Changing a minibinder against a thioredoxin domain-containing protein

The target is a thioredoxin domain-containing protein from Agaricomycotina.

Target sequence: MASAIAAAAQAAHSVAASVLSVAQIKPGATLPKPSSSLVLKENAADEPVDLDLSGKILIIGVPGAFTGTCSRQIPDYIRKFDEFQAKGVKNIYVVSVNDVFVMKAWKENLAPEGTKIRFIADDKGAYTGALGMLFDATPRLGGPRSKRYVIVAEDGTVNSVAVEDIPSDLTVTGMEAVLATL

Starting binder sequence: NNSAFDFDADDEEVREAFKQAFEELRKLLRLAKEAESEEDREKYMELYEELATDVAIVIDALIIRRLQQ

Every structure and binding outcome here is predicted by computer, not measured.

Design 1 is D54W+R65L, in the binder's second helix. D54 touches target L20 and hydrogen-bonds to the backbone of target D136, while R65 bonds to the target backbone at A23 and A130. Does this pair favour binding or disfavour it?

Result: It is predicted to disfavour it strongly, so the start remains the working design. No reliable bound arrangement emerges. Losing both sets of hydrogen bonds may be responsible, as may the bulk of tryptophan.

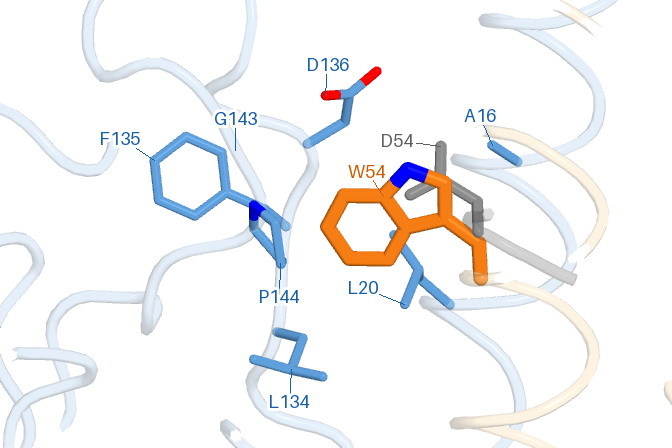
D54W, with the old side chain in gray, the new in orange, and target residues including L20 and D136 in blue. Only one of the repeated predictions is pictured each time, with dashes for its possible hydrogen bonds; the text goes by what most predictions agree on, which may be fewer bonds.

Design 2 is Y44E+D54G. Binder Y44 rests against target I5 and A8, and D54 meets target L20 and D136. How does the pair change affinity?

Result: Predicted affinity falls sharply, and both changes are dropped. The binder cannot be placed with confidence. Glutamate brings charge to a nonpolar patch and glycine can weaken a helix, so either could contribute.

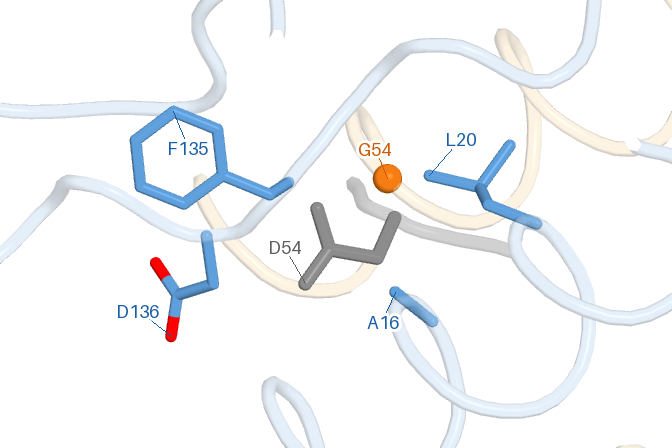
D54G beside target A16, L20, F135 and D136.

Design 3 is I57F+D60M. Binder I57 lies against L134 and F135 on a target strand, while D60 has no lasting contact. Is the pair likely to hurt the interaction?

Result: No, it is predicted to help, and this becomes the working design. F57 keeps both neighbours and adds target D136 and P144, while M60 makes no steady contact. The broader ring probably covers the strand better, though neither change is tested alone.

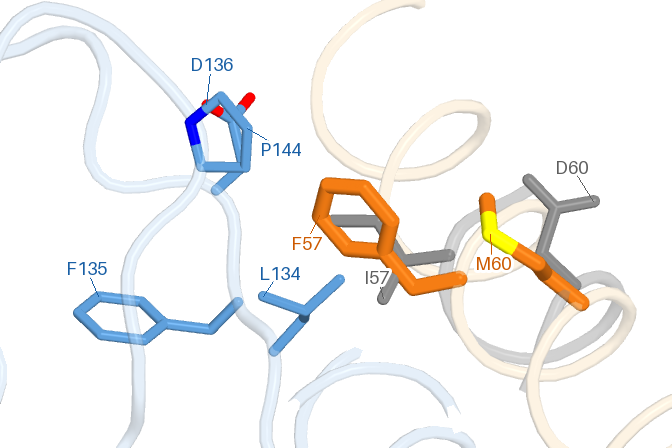
I57F+D60M with target L134, F135, D136 and P144.

Design 4 is K43S+L62F. Binder K43 touches target I5, while L62, further along the second helix, has no regular partner. Would you expect these changes to help the binder engage?

Result: Yes, modelled engagement improves, and both are kept. S43 still touches target I5, and F62 reaches target A23. The new ring contact is a plausible reason, but serine may share the credit.

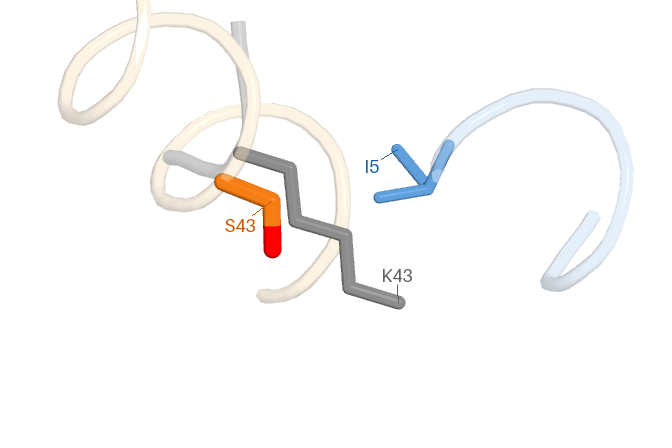
K43S beside target I5.

Design 5 is L51V+R65A. Binder L51 sits against target V15 and A16, and R65 bonds to the target backbone at A23 and A130. If you were choosing what to order, would you expect better or worse binding than with the working design?

Result: Far worse, by prediction, and neither change stays. V51 touches target A12 instead, and A65 has no stable contact. Binder E50 gains a hydrogen bond to target H13, while binder E24 loses target A11. Both the missing arginine bonds and the altered packing could matter.

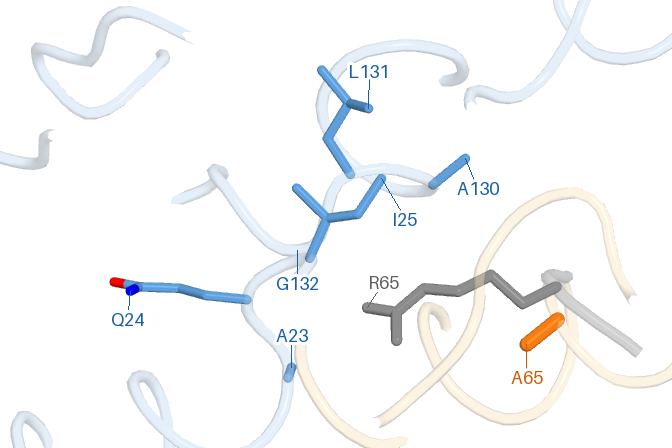
R65A near target residues including A23, I25 and A130.

Design 6 is Q20E+A21F, in the binder's first helix. Q20 grazes target V15 and S18, and A21 sits against target V19. What is the binding outcome?

Result: A large predicted reduction, so the pair is discarded. E20 keeps the same faint contacts, F21 only brushes target V15 and V19, and binder D54 loses its bond to target D136. The ring may be too large here and shift the binder, though the added charge could also contribute.

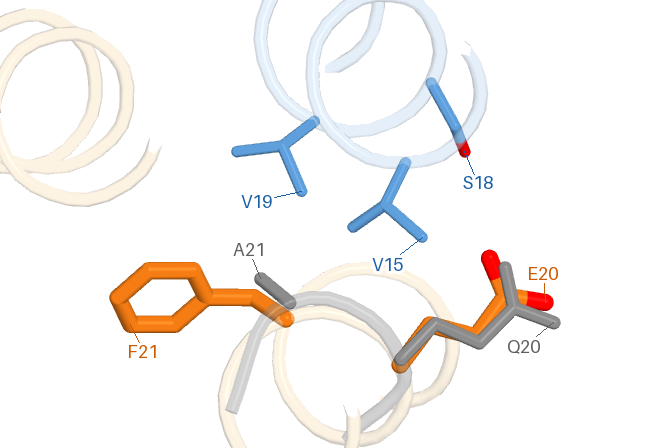
Q20E+A21F with target V15, S18 and V19.

Design 7 is D54A+F62L. Binder D54 touches target L20 and bonds to the target backbone at D136, while F62 meets target A23. Does the pair favour binding or disfavour it?

Result: Neither, the prediction suggests, and the working design stands. A54 touches target A16 and L20 without the hydrogen bond, and L62 loses steady contact. Binder E50 bonds to target H13 and binder F57 gains target L20, while binder A21 loses target V19. The aspartate's bond seems dispensable here, perhaps because new contacts compensate.

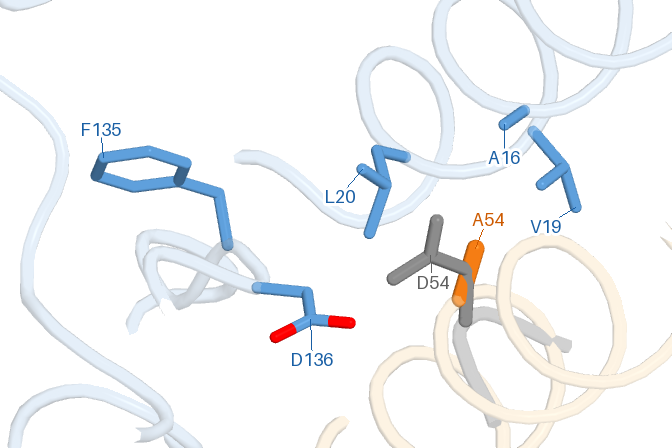
D54A among target A16, V19, L20, F135 and D136.

Design 8 is K27S+F62V. Binder K27 skims target A11, and F62 rests on target A23. How does the pair change affinity?

Result: It lowers predicted affinity and is not kept. Neither new residue holds a contact. Valine may be too short to reach the target, and it suits a helix less well than the leucine of design 7, but K27S could also carry a cost.

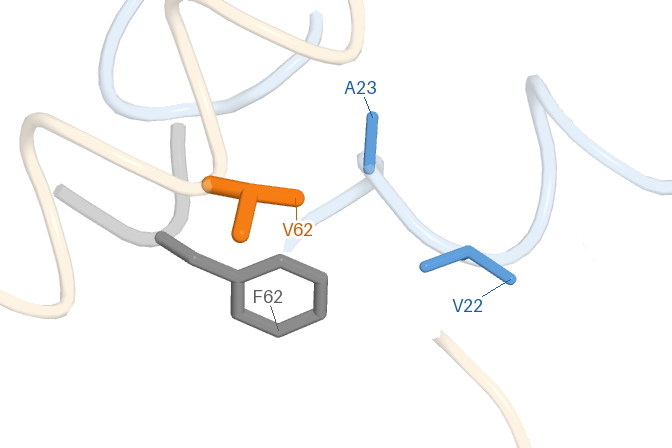
F62V near target V22 and A23.

Design 9 is E13F. Binder E13, in the first helix, touches target V22. Is this change likely to hurt the interaction?

Result: No, the predicted interaction stays about the same, and E13 is retained. F13 still touches target V22, which gains a contact with binder F62 and loses one with binder A17. Packing seems to be redistributed with no net benefit.

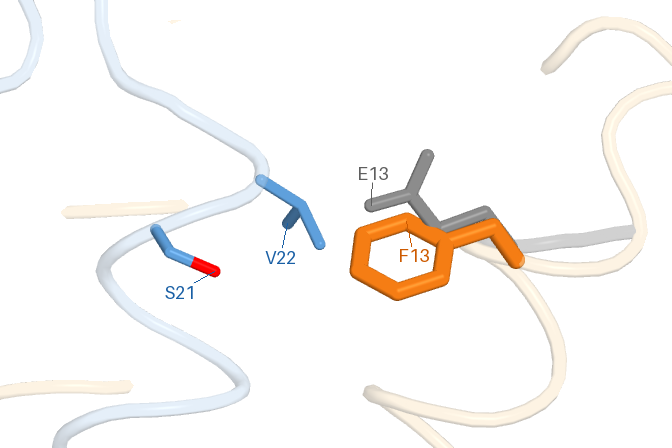
E13F beside target S21 and V22.

Design 10 is V58A. Binder V58 faces V19, L20 and A23 on the target helix. Would you expect this change to help the binder engage?

Result: Yes, it is predicted to help, and A58 joins the working design. It touches only target V19. Binder R65 gains target I25, while binder A17 loses target V19. Alanine favours helices, and its small size may let the two proteins settle together more comfortably.

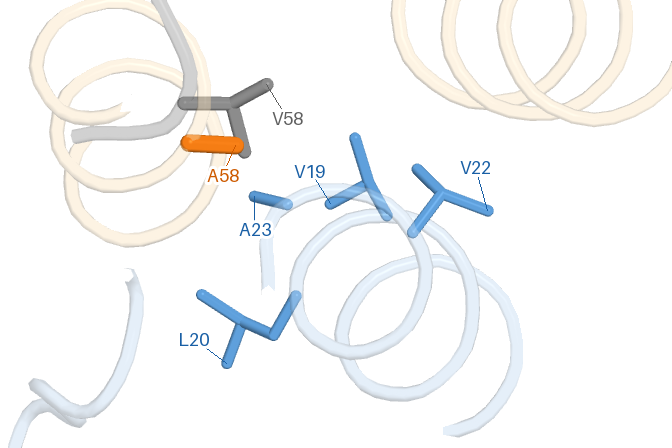
V58A with target V19, L20, V22 and A23.

Design 11 is A17T+A58D. Binder A17 touches target V22, and A58 touches target V19. As a candidate to order, should this bind better or worse than the working design?

Result: Much worse, according to the prediction, and both alanines stay. No dependable placement is found. Burying aspartate against a nonpolar helix is a likely penalty, although threonine may add to it.

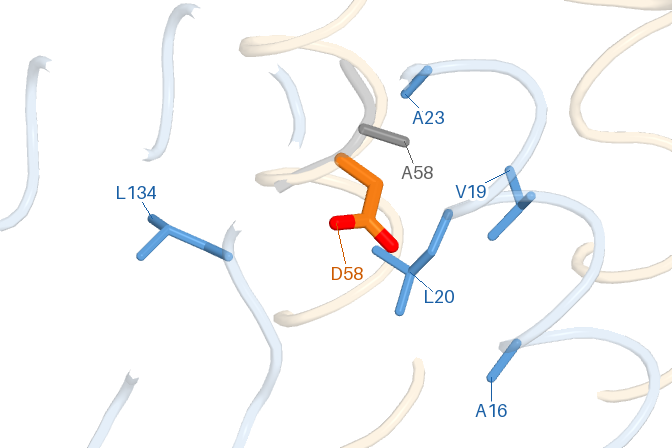
A58D laid onto the earlier design's pose, with target A16, V19, L20, A23 and L134.

Design 12 is A61V+R65I. Binder A61 lightly contacts target A23, G129, A130 and G132. Binder R65 bonds to the target backbone at A23 and A130 and leans on target I25. What is the binding outcome?

Result: A steep computed reduction, and the pair is rejected. The bound arrangement is too uncertain to describe. Isoleucine cannot supply arginine's side-chain hydrogen bonds, and valine may crowd a tight space.

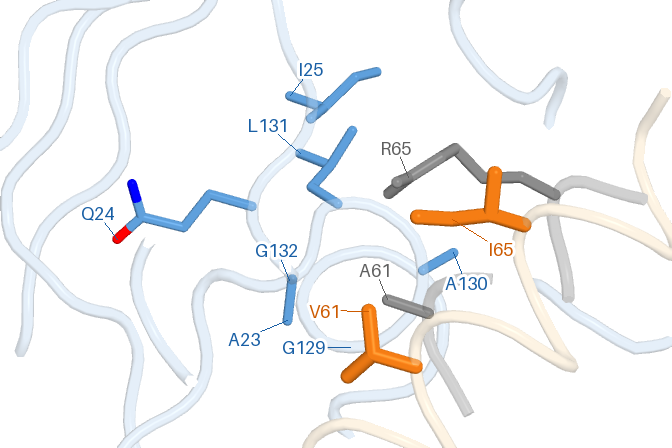
A61V+R65I with target residues including A23, I25, G129 and A130.

Design 13 is F18H+D54G. Binder F18 lies against target V19, and in the current model D54 rests on target A16 and L20. Does the pair favour binding or disfavour it?

Result: It strongly disfavours predicted binding and is set aside. H18 only grazes target V19, and G54 scarcely reaches target V19 and L20. Binder E24 loses target A12 and binder F62 loses target A23, though binder E50 bonds to target H13. Both changes plausibly loosen packing along the target helix.

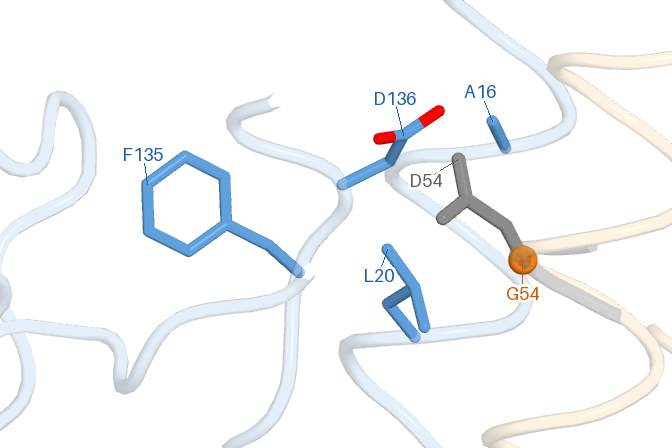
D54G with target A16, L20, F135 and D136.

Design 14 is A21S+E50Q. Binder A21 now only brushes target V15 and V19, and E50 skims target H13 and D136. How does the pair change affinity?

Result: It raises predicted affinity, and both changes are carried forward. Binder S21 and A17 settle against target V19, while Q50 lightly touches target H13, D136 and P139. Serine may fit snugly, and removing a negative charge near target D136 may ease repulsion, but their effects cannot be separated.

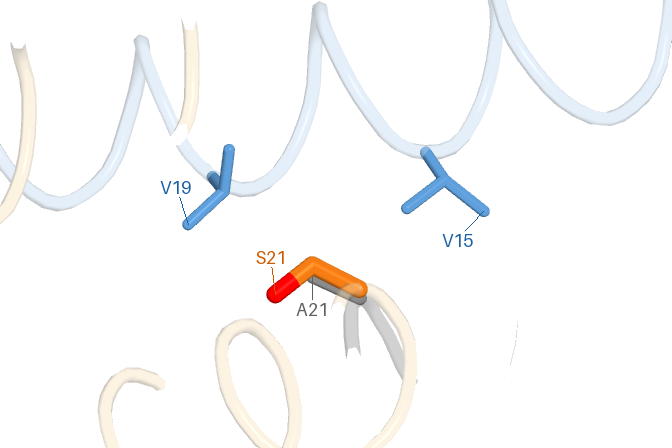
A21S beside target V15 and V19.

Design 15 is S43A+I64A. Binder S43 touches target I5, and I64 contacts target L38 and A130. Is the pair likely to hurt the interaction?

Result: No, the modelled interaction is about the same, and the working design is unchanged. A43 keeps target I5, while A64 keeps target A130 but loses L38. That lost contact may contribute little.

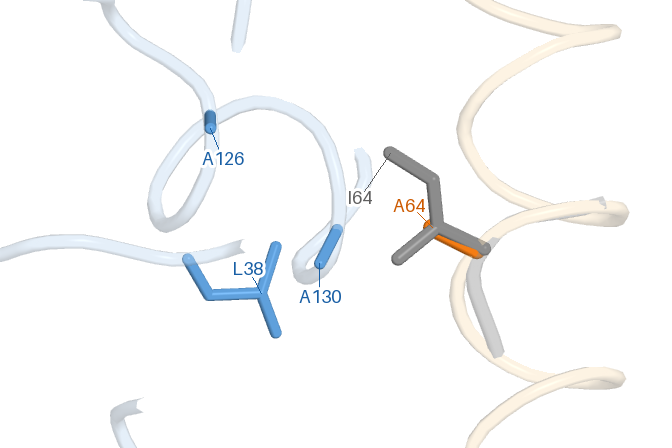
I64A with target L38, A126 and A130.

Design 16 is Q50N+A58I. Binder Q50 grazes target H13, D136 and P139, and A58 touches target V19. Would you expect the pair to help the binder engage?

Result: No, it is predicted to hinder engagement greatly and is dropped. N50 brushes only target D136. I58 reaches target V19, L20 and A23, and binder A61 gains target A130. However, binder F18 and S21 lose target V19, and binder T53 loses target D136. Isoleucine may wedge the surfaces apart, which fits the benefit of V58A, though Q50N could also matter.

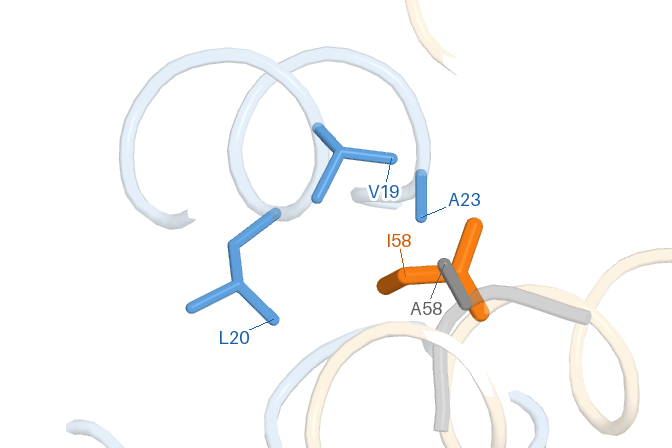
A58I against target V19, L20 and A23.

Design 17 is I64A alone. Binder I64 lies against target L38 and A130. Before ordering it, would you expect better or worse binding than with the working design?

Result: Neither, as predicted binding is about the same, and I64 stays. A64 retains only target A130, again suggesting that the contact with target L38 adds little.

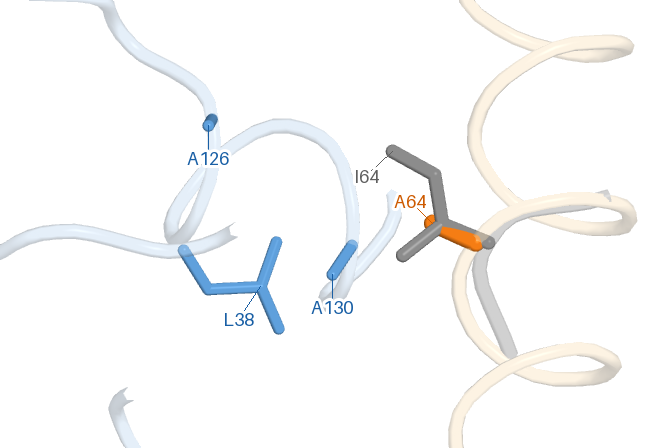
I64A beside target L38, A126 and A130.

The best overall is design 14, which carries A21S+K43S+E50Q+I57F+V58A+D60M+L62F. It is predicted to bind far better than the start, with a confidently modelled interface.

Final binder sequence: NNSAFDFDADDEEVREAFKQSFEELRKLLRLAKEAESEEDRESYMELYEQLATDVAFAIMAFIIRRLQQ

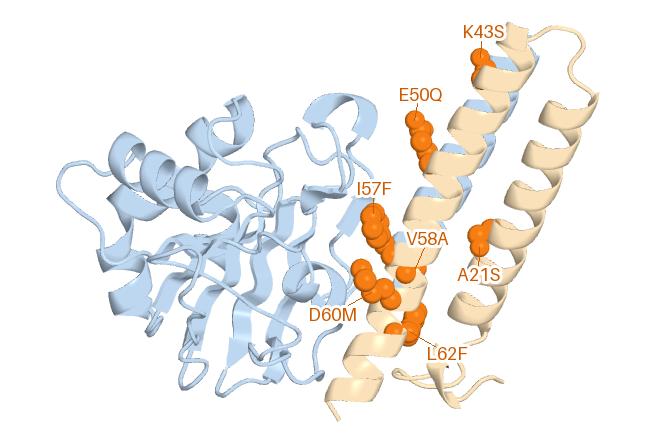
The whole final complex, with the target in pale blue, the binder in pale orange and side chains that differ from the start as orange spheres.

The predictions favour a largely nonpolar binder face along the target helix from I5 to A23. Binder Y44, L47 and L51 line its earlier turns, while A17 and F18 meet target V19. Close by, small side chains are preferred: alanine at binder position 58, the only improvement shown by a single change, and serine or alanine at 21. Phenylalanine at binder position 57 covers the target strand from L134 to D136, and another at 62 reaches target V22 and A23. Both rings arrive in paired changes, as do neutral Q50 and M60, which ends up against target G129, so their individual worth is uncertain.

The predictions also favour keeping binder R65, which bridges the target backbone at A23 and A130. Every design replacing it fares far worse, though always alongside another change. Binder D54 bonds to the target backbone at D136, yet alanine is tolerated there in one pairing, and binder positions 13, 43 and 64 also allow some variation. Judging from paired changes, the things to avoid in the binder are glycine or tryptophan at 54, bulk at 21 or 58, negative charge at 44 or 58, and trading away the nonpolar packing of F18 or L51.